# Mutating a nanobody against a Pontibacter cyclase

The target is a cyclase from Pontibacter, or possibly one domain of it: MGYLLIRHEVNDFDHWKTAYNEHKGAREKAGLRDLYLLQNKYNHNEVVILFETENDHRAQDFIESEDLKKAMERAGVVGMPEIRMLEGESAHV

The starting nanobody, numbered sequentially along its chain: ELQLVESGGGLVQAGGSLTVSCAASGRTYGIFSMAWSRQAPGKERELVAGINIWGLTNYADTVKGRFTISRDNAKNTLYLQMNSLKPEDTAMYYCAASEELFSVELSEYTYWGQGTQVTVSG

Co-folded model of the target and the binder:
Amino acid sequence: MGYLLIRHEVNDFDHWKTAYNEHKGAREKAGLRDLYLLQNKYNHNEVVILFETENDHRAQDFIESEDLKKAMERAGVVGMPEIRMLEGESAHV
Amino acid sequence: ELQLVESGGGLVQAGGSLTVSCAASGRTYGIFSMAWSRQAPGKERELVAGINIWGLTNYADTVKGRFTISRDNAKNTLYLQMNSLKPEDTAMYYCAASEELFSVELSEYTYWGQGTQVTVSG
Repeated sequence: MGYLLIRHEVNDFDHWKTAYNEHKGAREKAGLRDLYLLQNKYNHNEVVILFETENDHRAQDFIESEDLKKAMERAGVVGMPEIRMLEGESAHV
Repeated sequence: ELQLVESGGGLVQAGGSLTVSCAASGRTYGIFSMAWSRQAPGKERELVAGINIWGLTNYADTVKGRFTISRDNAKNTLYLQMNSLKPEDTAMYYCAASEELFSVELSEYTYWGQGTQVTVSG
């Protein structure tokens, strides 16, 4: 099981969240499942999203897609996102 | 494992043009930017040009207007078109790749090819 982390700033969180919710179908087609949506405590326009991924190739295709690039522009994402493809193990707490 | 193999280096006269290529194979997912760097004899390696998966490019000041980086995603191939070549462009040219979407620092590139030699005479 893989994971995809995306971190970026947005112009307006509420506008971004609406666009994010409208784009869920594209994430589902790419095999992404939303795990966490987080905001920086001291800058609520900095957003961190963690997804579970079914397939690294499909996740890569989604990230490279013109659809995602345009969706981020429409959602008011500022600058370049940080994107990481990850794998993980259970952490004992 | 990601493998990067450069080709197209050679000898060219000052003022001439040359294109070098980098074929990426193996694990190409999780790679979000690529670059060309170069190392002349006795000098430190330096970034020449970078490009990310969305087509955003960056260039060293010494090559701006003369070099063009491009990427063919279907072939997993990176290109560097070099025009108006100078003797100072003589170096081993290396393909590099990064998991960062935007990389302007040499240290952010963690995958490297073996290089192709470009020699500019005259």

All structures here are computed, so every effect on binding is a prediction, not a measurement.

## Ile53Leu

What does Ile53Leu do in the binder's CDR2? It is predicted to weaken binding. Both isomers rest against target Ile63 and Glu64, so the contacts do not explain the difference. The starting design remains the baseline, the best design so far.

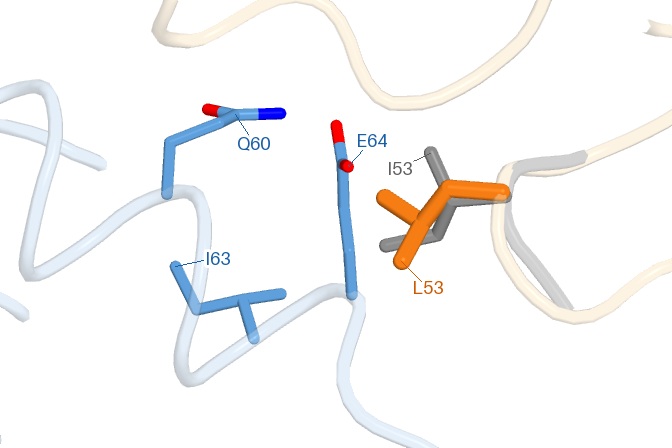
Ile53Leu beside target Gln60, Ile63 and Glu64, with the old side chain gray, the new one orange and target residues blue. The close-ups each come from a single predicted structure, whose polar contacts are dashed; only those that persist from model to model count as bonds in the text.

## Leu101Ser

How does Leu101Ser in CDR3 fare? The modelled interface deteriorates sharply. Leucine lies against target Met80, Pro81 and Ile83, whereas the serine candidate has no reliable placement. Losing that nonpolar contact is a plausible cause in this sequence context.

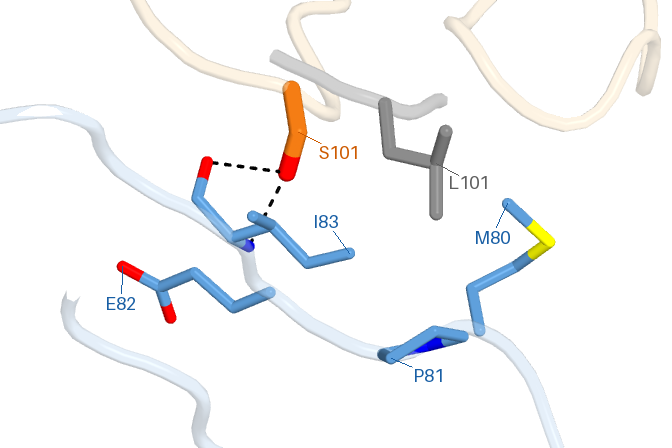
Leu101Ser with target Met80, Pro81, Glu82 and Ile83.

## Leu101Ile

And Leu101Ile at the same position? Predicted binding is essentially unchanged. Isoleucine keeps target Met80 and Pro81 but misses Ile83, which suggests that this last contact is dispensable. The mutation is not carried forward.

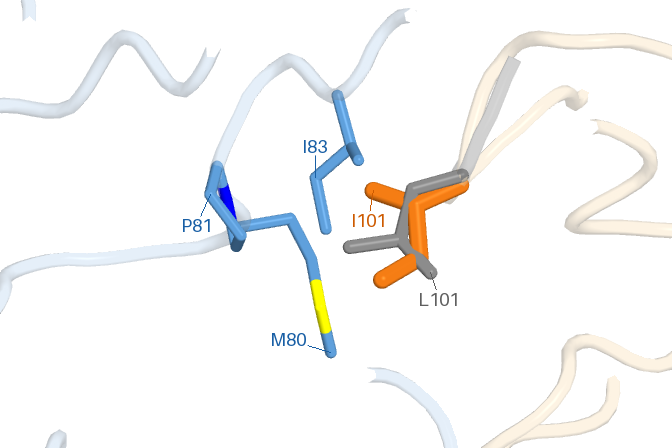
Leu101Ile with target Met80, Pro81 and Ile83.

## Gly30Val + Ile53Pro

What happens with Gly30Val + Ile53Pro, spanning CDR1 and CDR2? The candidate underperforms badly in silico. In the baseline, the Gly30 backbone hydrogen-bonds to target Gln60, and Ile53 meets target Ile63 and Glu64. The pair yields no trustworthy complex. Both mutations restrict backbone freedom, and either could be responsible.

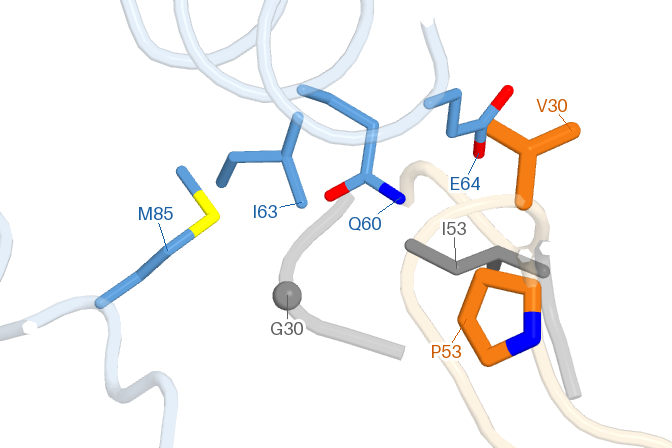
Gly30Val + Ile53Pro laid onto the baseline pose, with target Gln60, Ile63, Glu64 and Met85.

## Gly30Glu

How does CDR1 respond to Gly30Glu? Predicted binding is greatly reduced. Glycine's backbone bonds to target Gln60, but with glutamate the binder's position becomes uncertain. The loop may need glycine's small size or flexibility, and acidic target residues nearby could add repulsion.

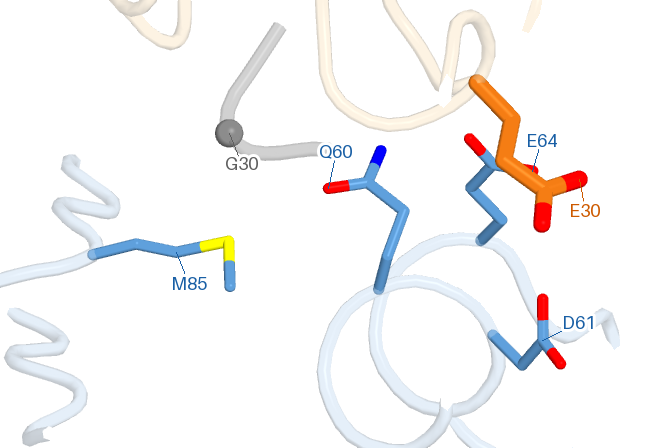
Gly30Glu laid onto the baseline pose, with target Gln60, Asp61, Glu64 and Met85.

## Asn52Glu

What does Asn52Glu bring to CDR2? The predicted effect is about neutral, and the baseline stays. Asparagine only grazes target Met80, and glutamate finds no consistent partner.

Elsewhere, gains and losses may cancel. Binder Trp54 gains a hydrogen bond to the target's Ser65 backbone, and binder Phe102 reaches target Pro81. Meanwhile, binder Phe32, Ile53 and Trp54 lose touch with target Ile83, Glu64 and Met80, respectively.

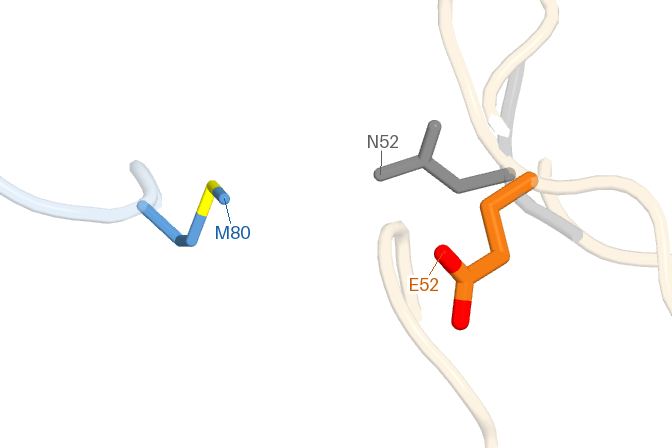
Asn52Glu with target Met80.

## Trp54Leu

What follows from Trp54Leu in CDR2? The predicted effect is strongly negative. Tryptophan hydrogen-bonds to the backbone of target Ile63 and nestles among target Lys69, Met72, Met80 and Pro81. With leucine, no convincing binding mode emerges, probably because its side chain can neither donate that bond nor span that surface.

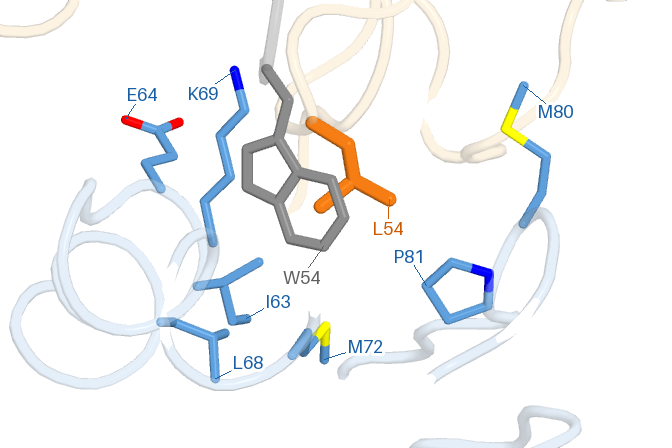
Trp54Leu among target Ile63, Lys69, Met72, Met80 and Pro81.

## Ile31Met + Glu100Tyr

How does Ile31Met + Glu100Tyr compare with the baseline? It is predicted to weaken binding severely. Beforehand, Ile31 in CDR1 bonds through its backbone to target Gln60, and Glu100 in CDR3 forms a salt bridge with target Arg84. The candidate cannot be placed reliably, and the two mutations' effects cannot be separated.

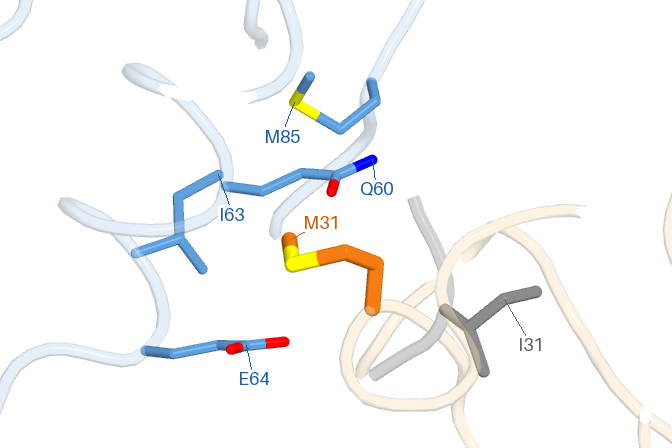
The Ile31Met mutation with target Gln60, Ile63, Glu64 and Met85.

## Asn58Glu + Phe102Arg

What about introducing two charges with Asn58Glu + Phe102Arg? The modelled interface deteriorates greatly, leaving no dependable pose. Asn58 in CDR2 has no regular target contact, while Phe102 in CDR3 leans on target Met80. Arginine may suit that nonpolar partner poorly, though neither mutation is tested alone.

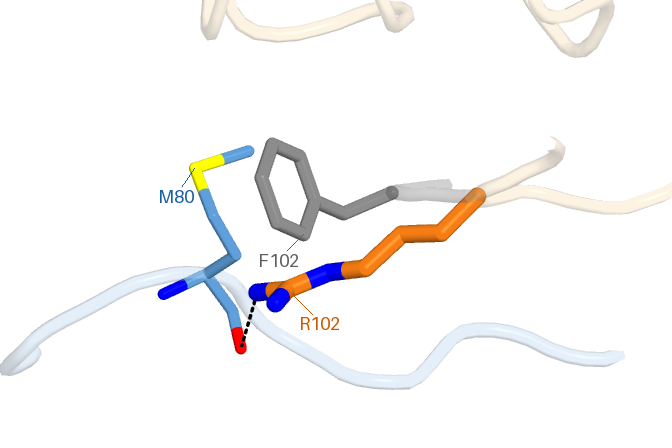
The Phe102Arg mutation with target Met80.

## Ile53Leu + Leu101Ser

What happens when Ile53Leu + Leu101Ser are combined? The modelled interface improves, and this candidate becomes the baseline. Binder Leu53 retains target Ile63 and Glu64 and also reaches Met80, which binder Leu56 stops contacting. Ser101 trades leucine's nonpolar contacts for a hydrogen bond to the backbone of target Pro81.

Each mutation alone is unfavorable, so the predicted gain belongs to the pair. Perhaps the smaller serine lets Leu53 settle against target Met80.

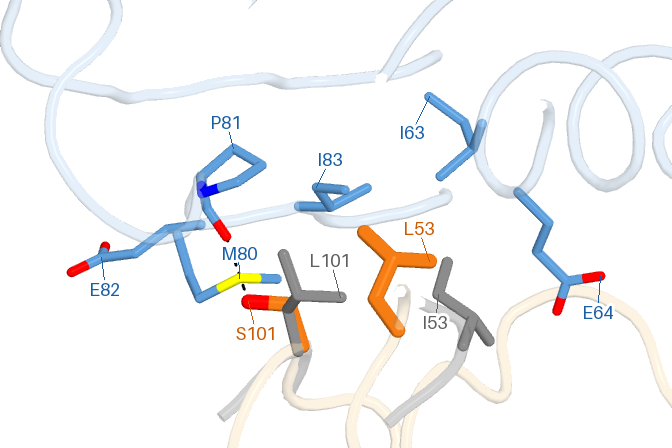
Ile53Leu + Leu101Ser with target Ile63, Glu64, Met80, Pro81 and Ile83.

## Phe32Met + Ser101Ile

How does this baseline take Phe32Met + Ser101Ile? Predicted binding is reduced. In CDR1, methionine keeps the ring's contacts with target Ile63 and Ile83 but loses Gln60 and Met85. Binder Ile101 touches target Met80 and Pro81 in place of serine's hydrogen bond. Either loss could matter.

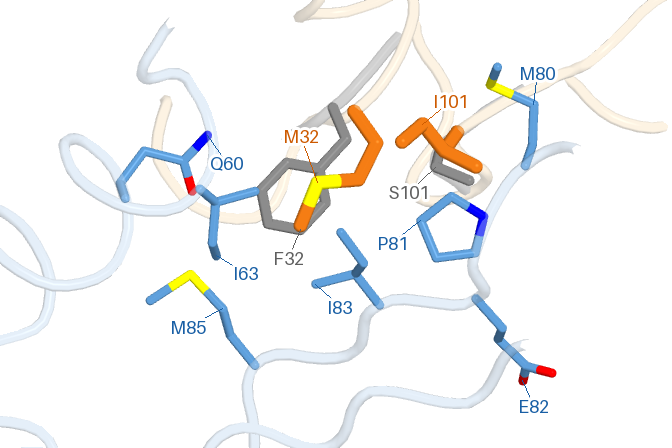
Phe32Met + Ser101Ile with target Gln60, Ile63, Met80, Pro81, Ile83 and Met85.

## Asn52Glu alongside Leu53 and Ser101

What does Asn52Glu do in this context? The candidate outperforms the baseline in silico and replaces it. Asparagine here sits against target Met80, while glutamate only brushes it, which does not explain the gain. The same mutation is neutral in the starting design, so its value depends on the surrounding residues.

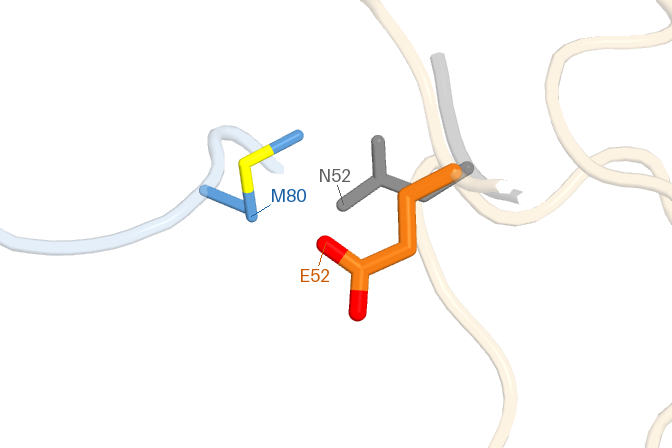
Asn52Glu near target Met80.

## Tyr29Leu

What is the effect of Tyr29Leu in CDR1? Predicted binding falls steeply. Tyrosine hydrogen-bonds to target Asp56 and lies along Asp56, His57, Gln60 and Met85. Leucine has neither the hydroxyl nor the broad ring, which may be why no clear bound arrangement appears.

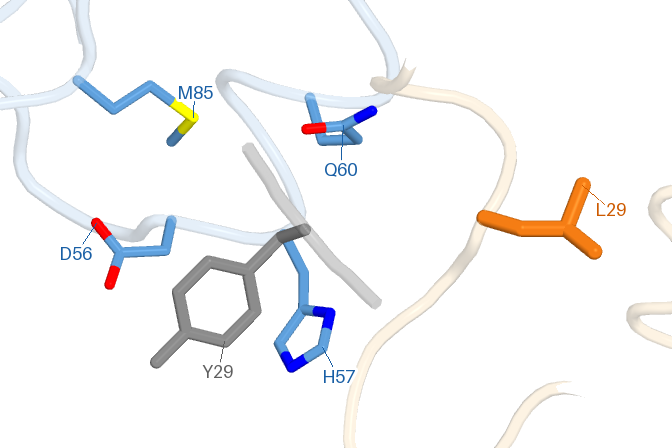
Tyr29Leu laid onto the baseline pose, with target Asp56, His57, Gln60 and Met85.

## Gly30Asn

How does Gly30Asn perform? Its predicted effect is negative. Asparagine preserves the backbone bond to target Gln60 and adds contact with Met85, but binder Tyr29 loses its hydrogen bond to target Asp56. A side chain here seems to disturb the neighboring part of the loop.

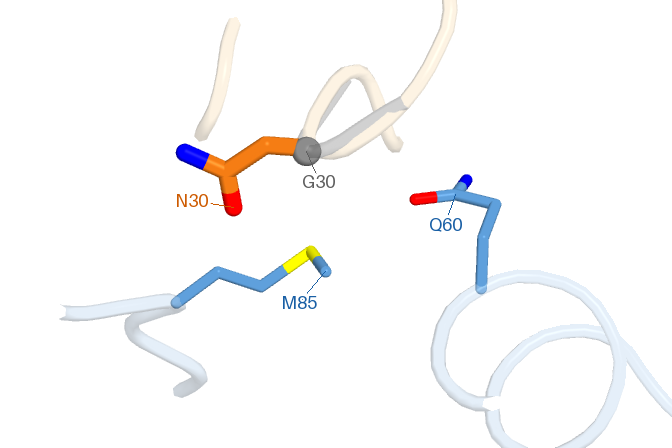
Gly30Asn with target Gln60 and Met85.

## Trp54Glu

What comes of Trp54Glu? The candidate underperforms by a wide margin in silico. Baseline Trp54 bonds to the target's Ile63 backbone and contacts target Glu64, Leu68, Lys69, Met72, Met80 and Pro81. Glutamate leaves the binding mode unresolved. As with leucine, the likely problem is losing a large ring that also donates a hydrogen bond.

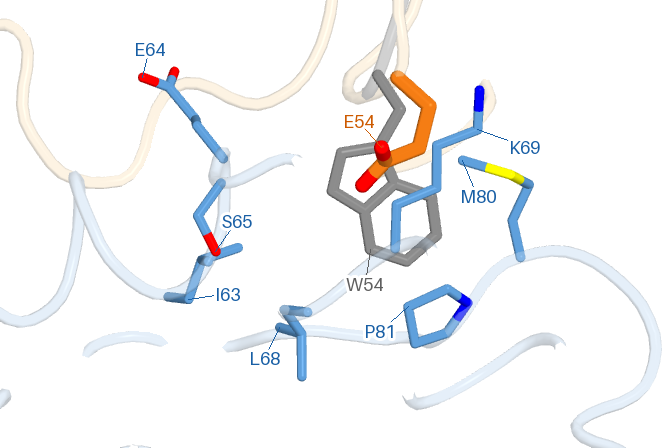
Trp54Glu laid onto the baseline pose, with target Ile63, Glu64, Leu68, Lys69, Met80 and Pro81.

## Phe32Leu

Where does Phe32Leu leave the design? The modelled interface deteriorates. Like methionine, leucine holds target Ile63 and Ile83 but gives up Gln60 and Met85. This single mutation suggests that the ring's breadth matters beyond its hydrophobicity. Binder Ser101 also loses a contact with target Met80.

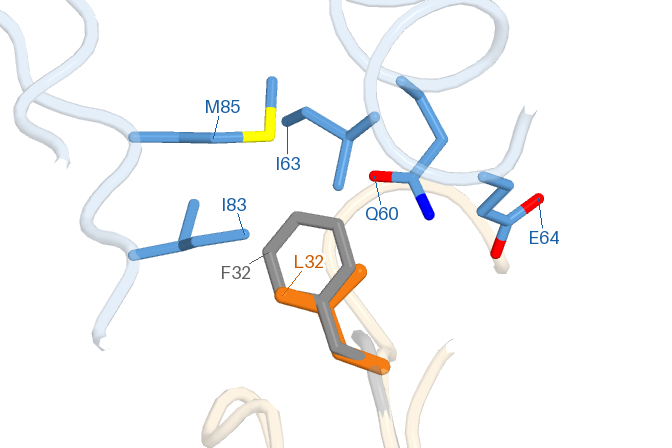
Phe32Leu with target Gln60, Ile63, Ile83 and Met85.

## Gly30Phe

What does an aromatic ring do in Gly30Phe? It is predicted to weaken binding greatly. Phenylalanine keeps the backbone bond to target Gln60 and adds contacts with Asp56, Gln60 and Met85. However, binder Tyr29 loses both its bond and its packing with target Asp56, and binder Ile31 loses its backbone bond to target Gln60. The disruption apparently outweighs the added surface.

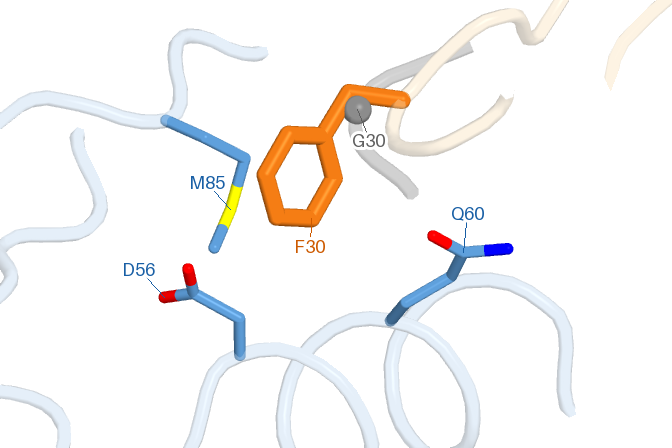
Gly30Phe with target Asp56, Gln60 and Met85.

## Glu100Arg

What does the charge reversal Glu100Arg do in CDR3? Predicted binding is improved, and the mutation is kept. The salt bridge to target Arg84 gives way to a glancing contact, while binder Phe102 extends onto target Pro81 and Glu82. Binder Tyr29 loses its hydrogen bond to target Asp56, and binder Ser101 its contact with target Met80.

Better seating of Phe102 may account for the gain, though the contacts do not settle it. Neither the salt bridge nor the tyrosine's hydrogen bond appears essential.

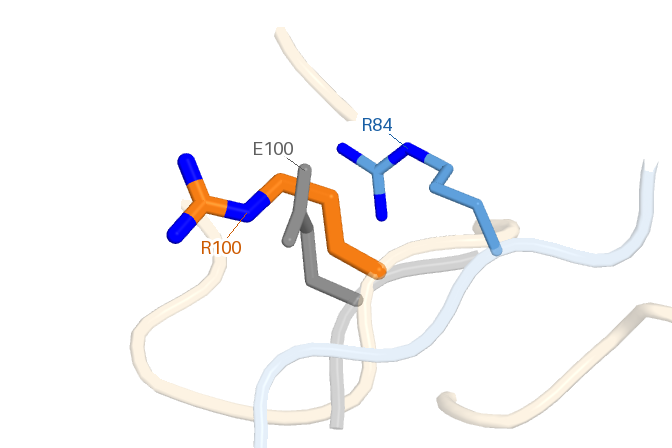
Glu100Arg with target Arg84.

## Asn52Glu + Ile53Leu + Glu100Arg + Leu101Ser

The best design overall carries these four mutations and far outperforms the starting nanobody in silico, with moderate confidence in its modelled interface.

Its sequence is: ELQLVESGGGLVQAGGSLTVSCAASGRTYGIFSMAWSRQAPGKERELVAGIELWGLTNYADTVKGRFTISRDNAKNTLYLQMNSLKPEDTAMYYCAASERSFSVELSEYTYWGQGTQVTVSG

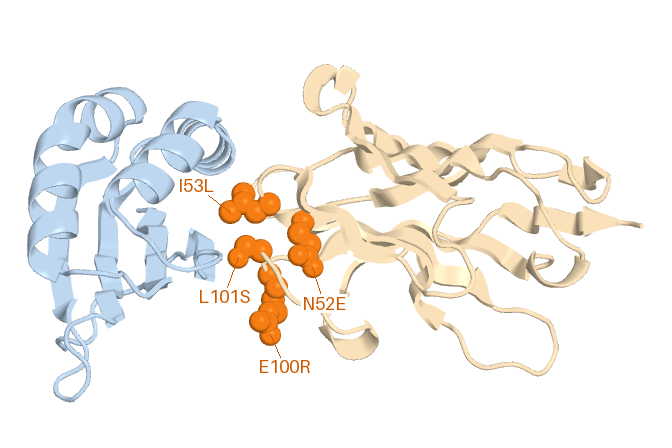
The final complex, with the target pale blue, the binder pale orange and the side chains from Asn52Glu + Ile53Leu + Glu100Arg + Leu101Ser as orange spheres.

## What this target wants from a binder

The predictions favor aromatic side chains spread across the target's helices and adjacent strand. Binder Trp54 covers the patch around target Leu68, Met72 and Met80 while bonding to the Ile63 backbone. Binder Tyr29 lies along target Asp56, His57 and Gln60, and binder Phe32 bridges target Gln60 and Ile63 to Ile83 and Met85. Binder Phe102 covers target Met80 through Glu82, although its contribution is never isolated.

The backbones of binder Gly30 and Ile31 bond to target Gln60, and glycine is favored over every replacement tried at position 30. Binder Leu53 and the small, polar Ser101 are favored as a pair, with Glu52 and then Arg100 helping in that context despite little direct contact. In the final model, binder framework residue Arg71 also forms a salt bridge with target Glu64, which no mutation tests.

The predictions argue against smaller, nonaromatic residues at binder positions 29, 32 and 54, against adding a side chain at 30, and against making Ile53Leu or Leu101Ser without the other.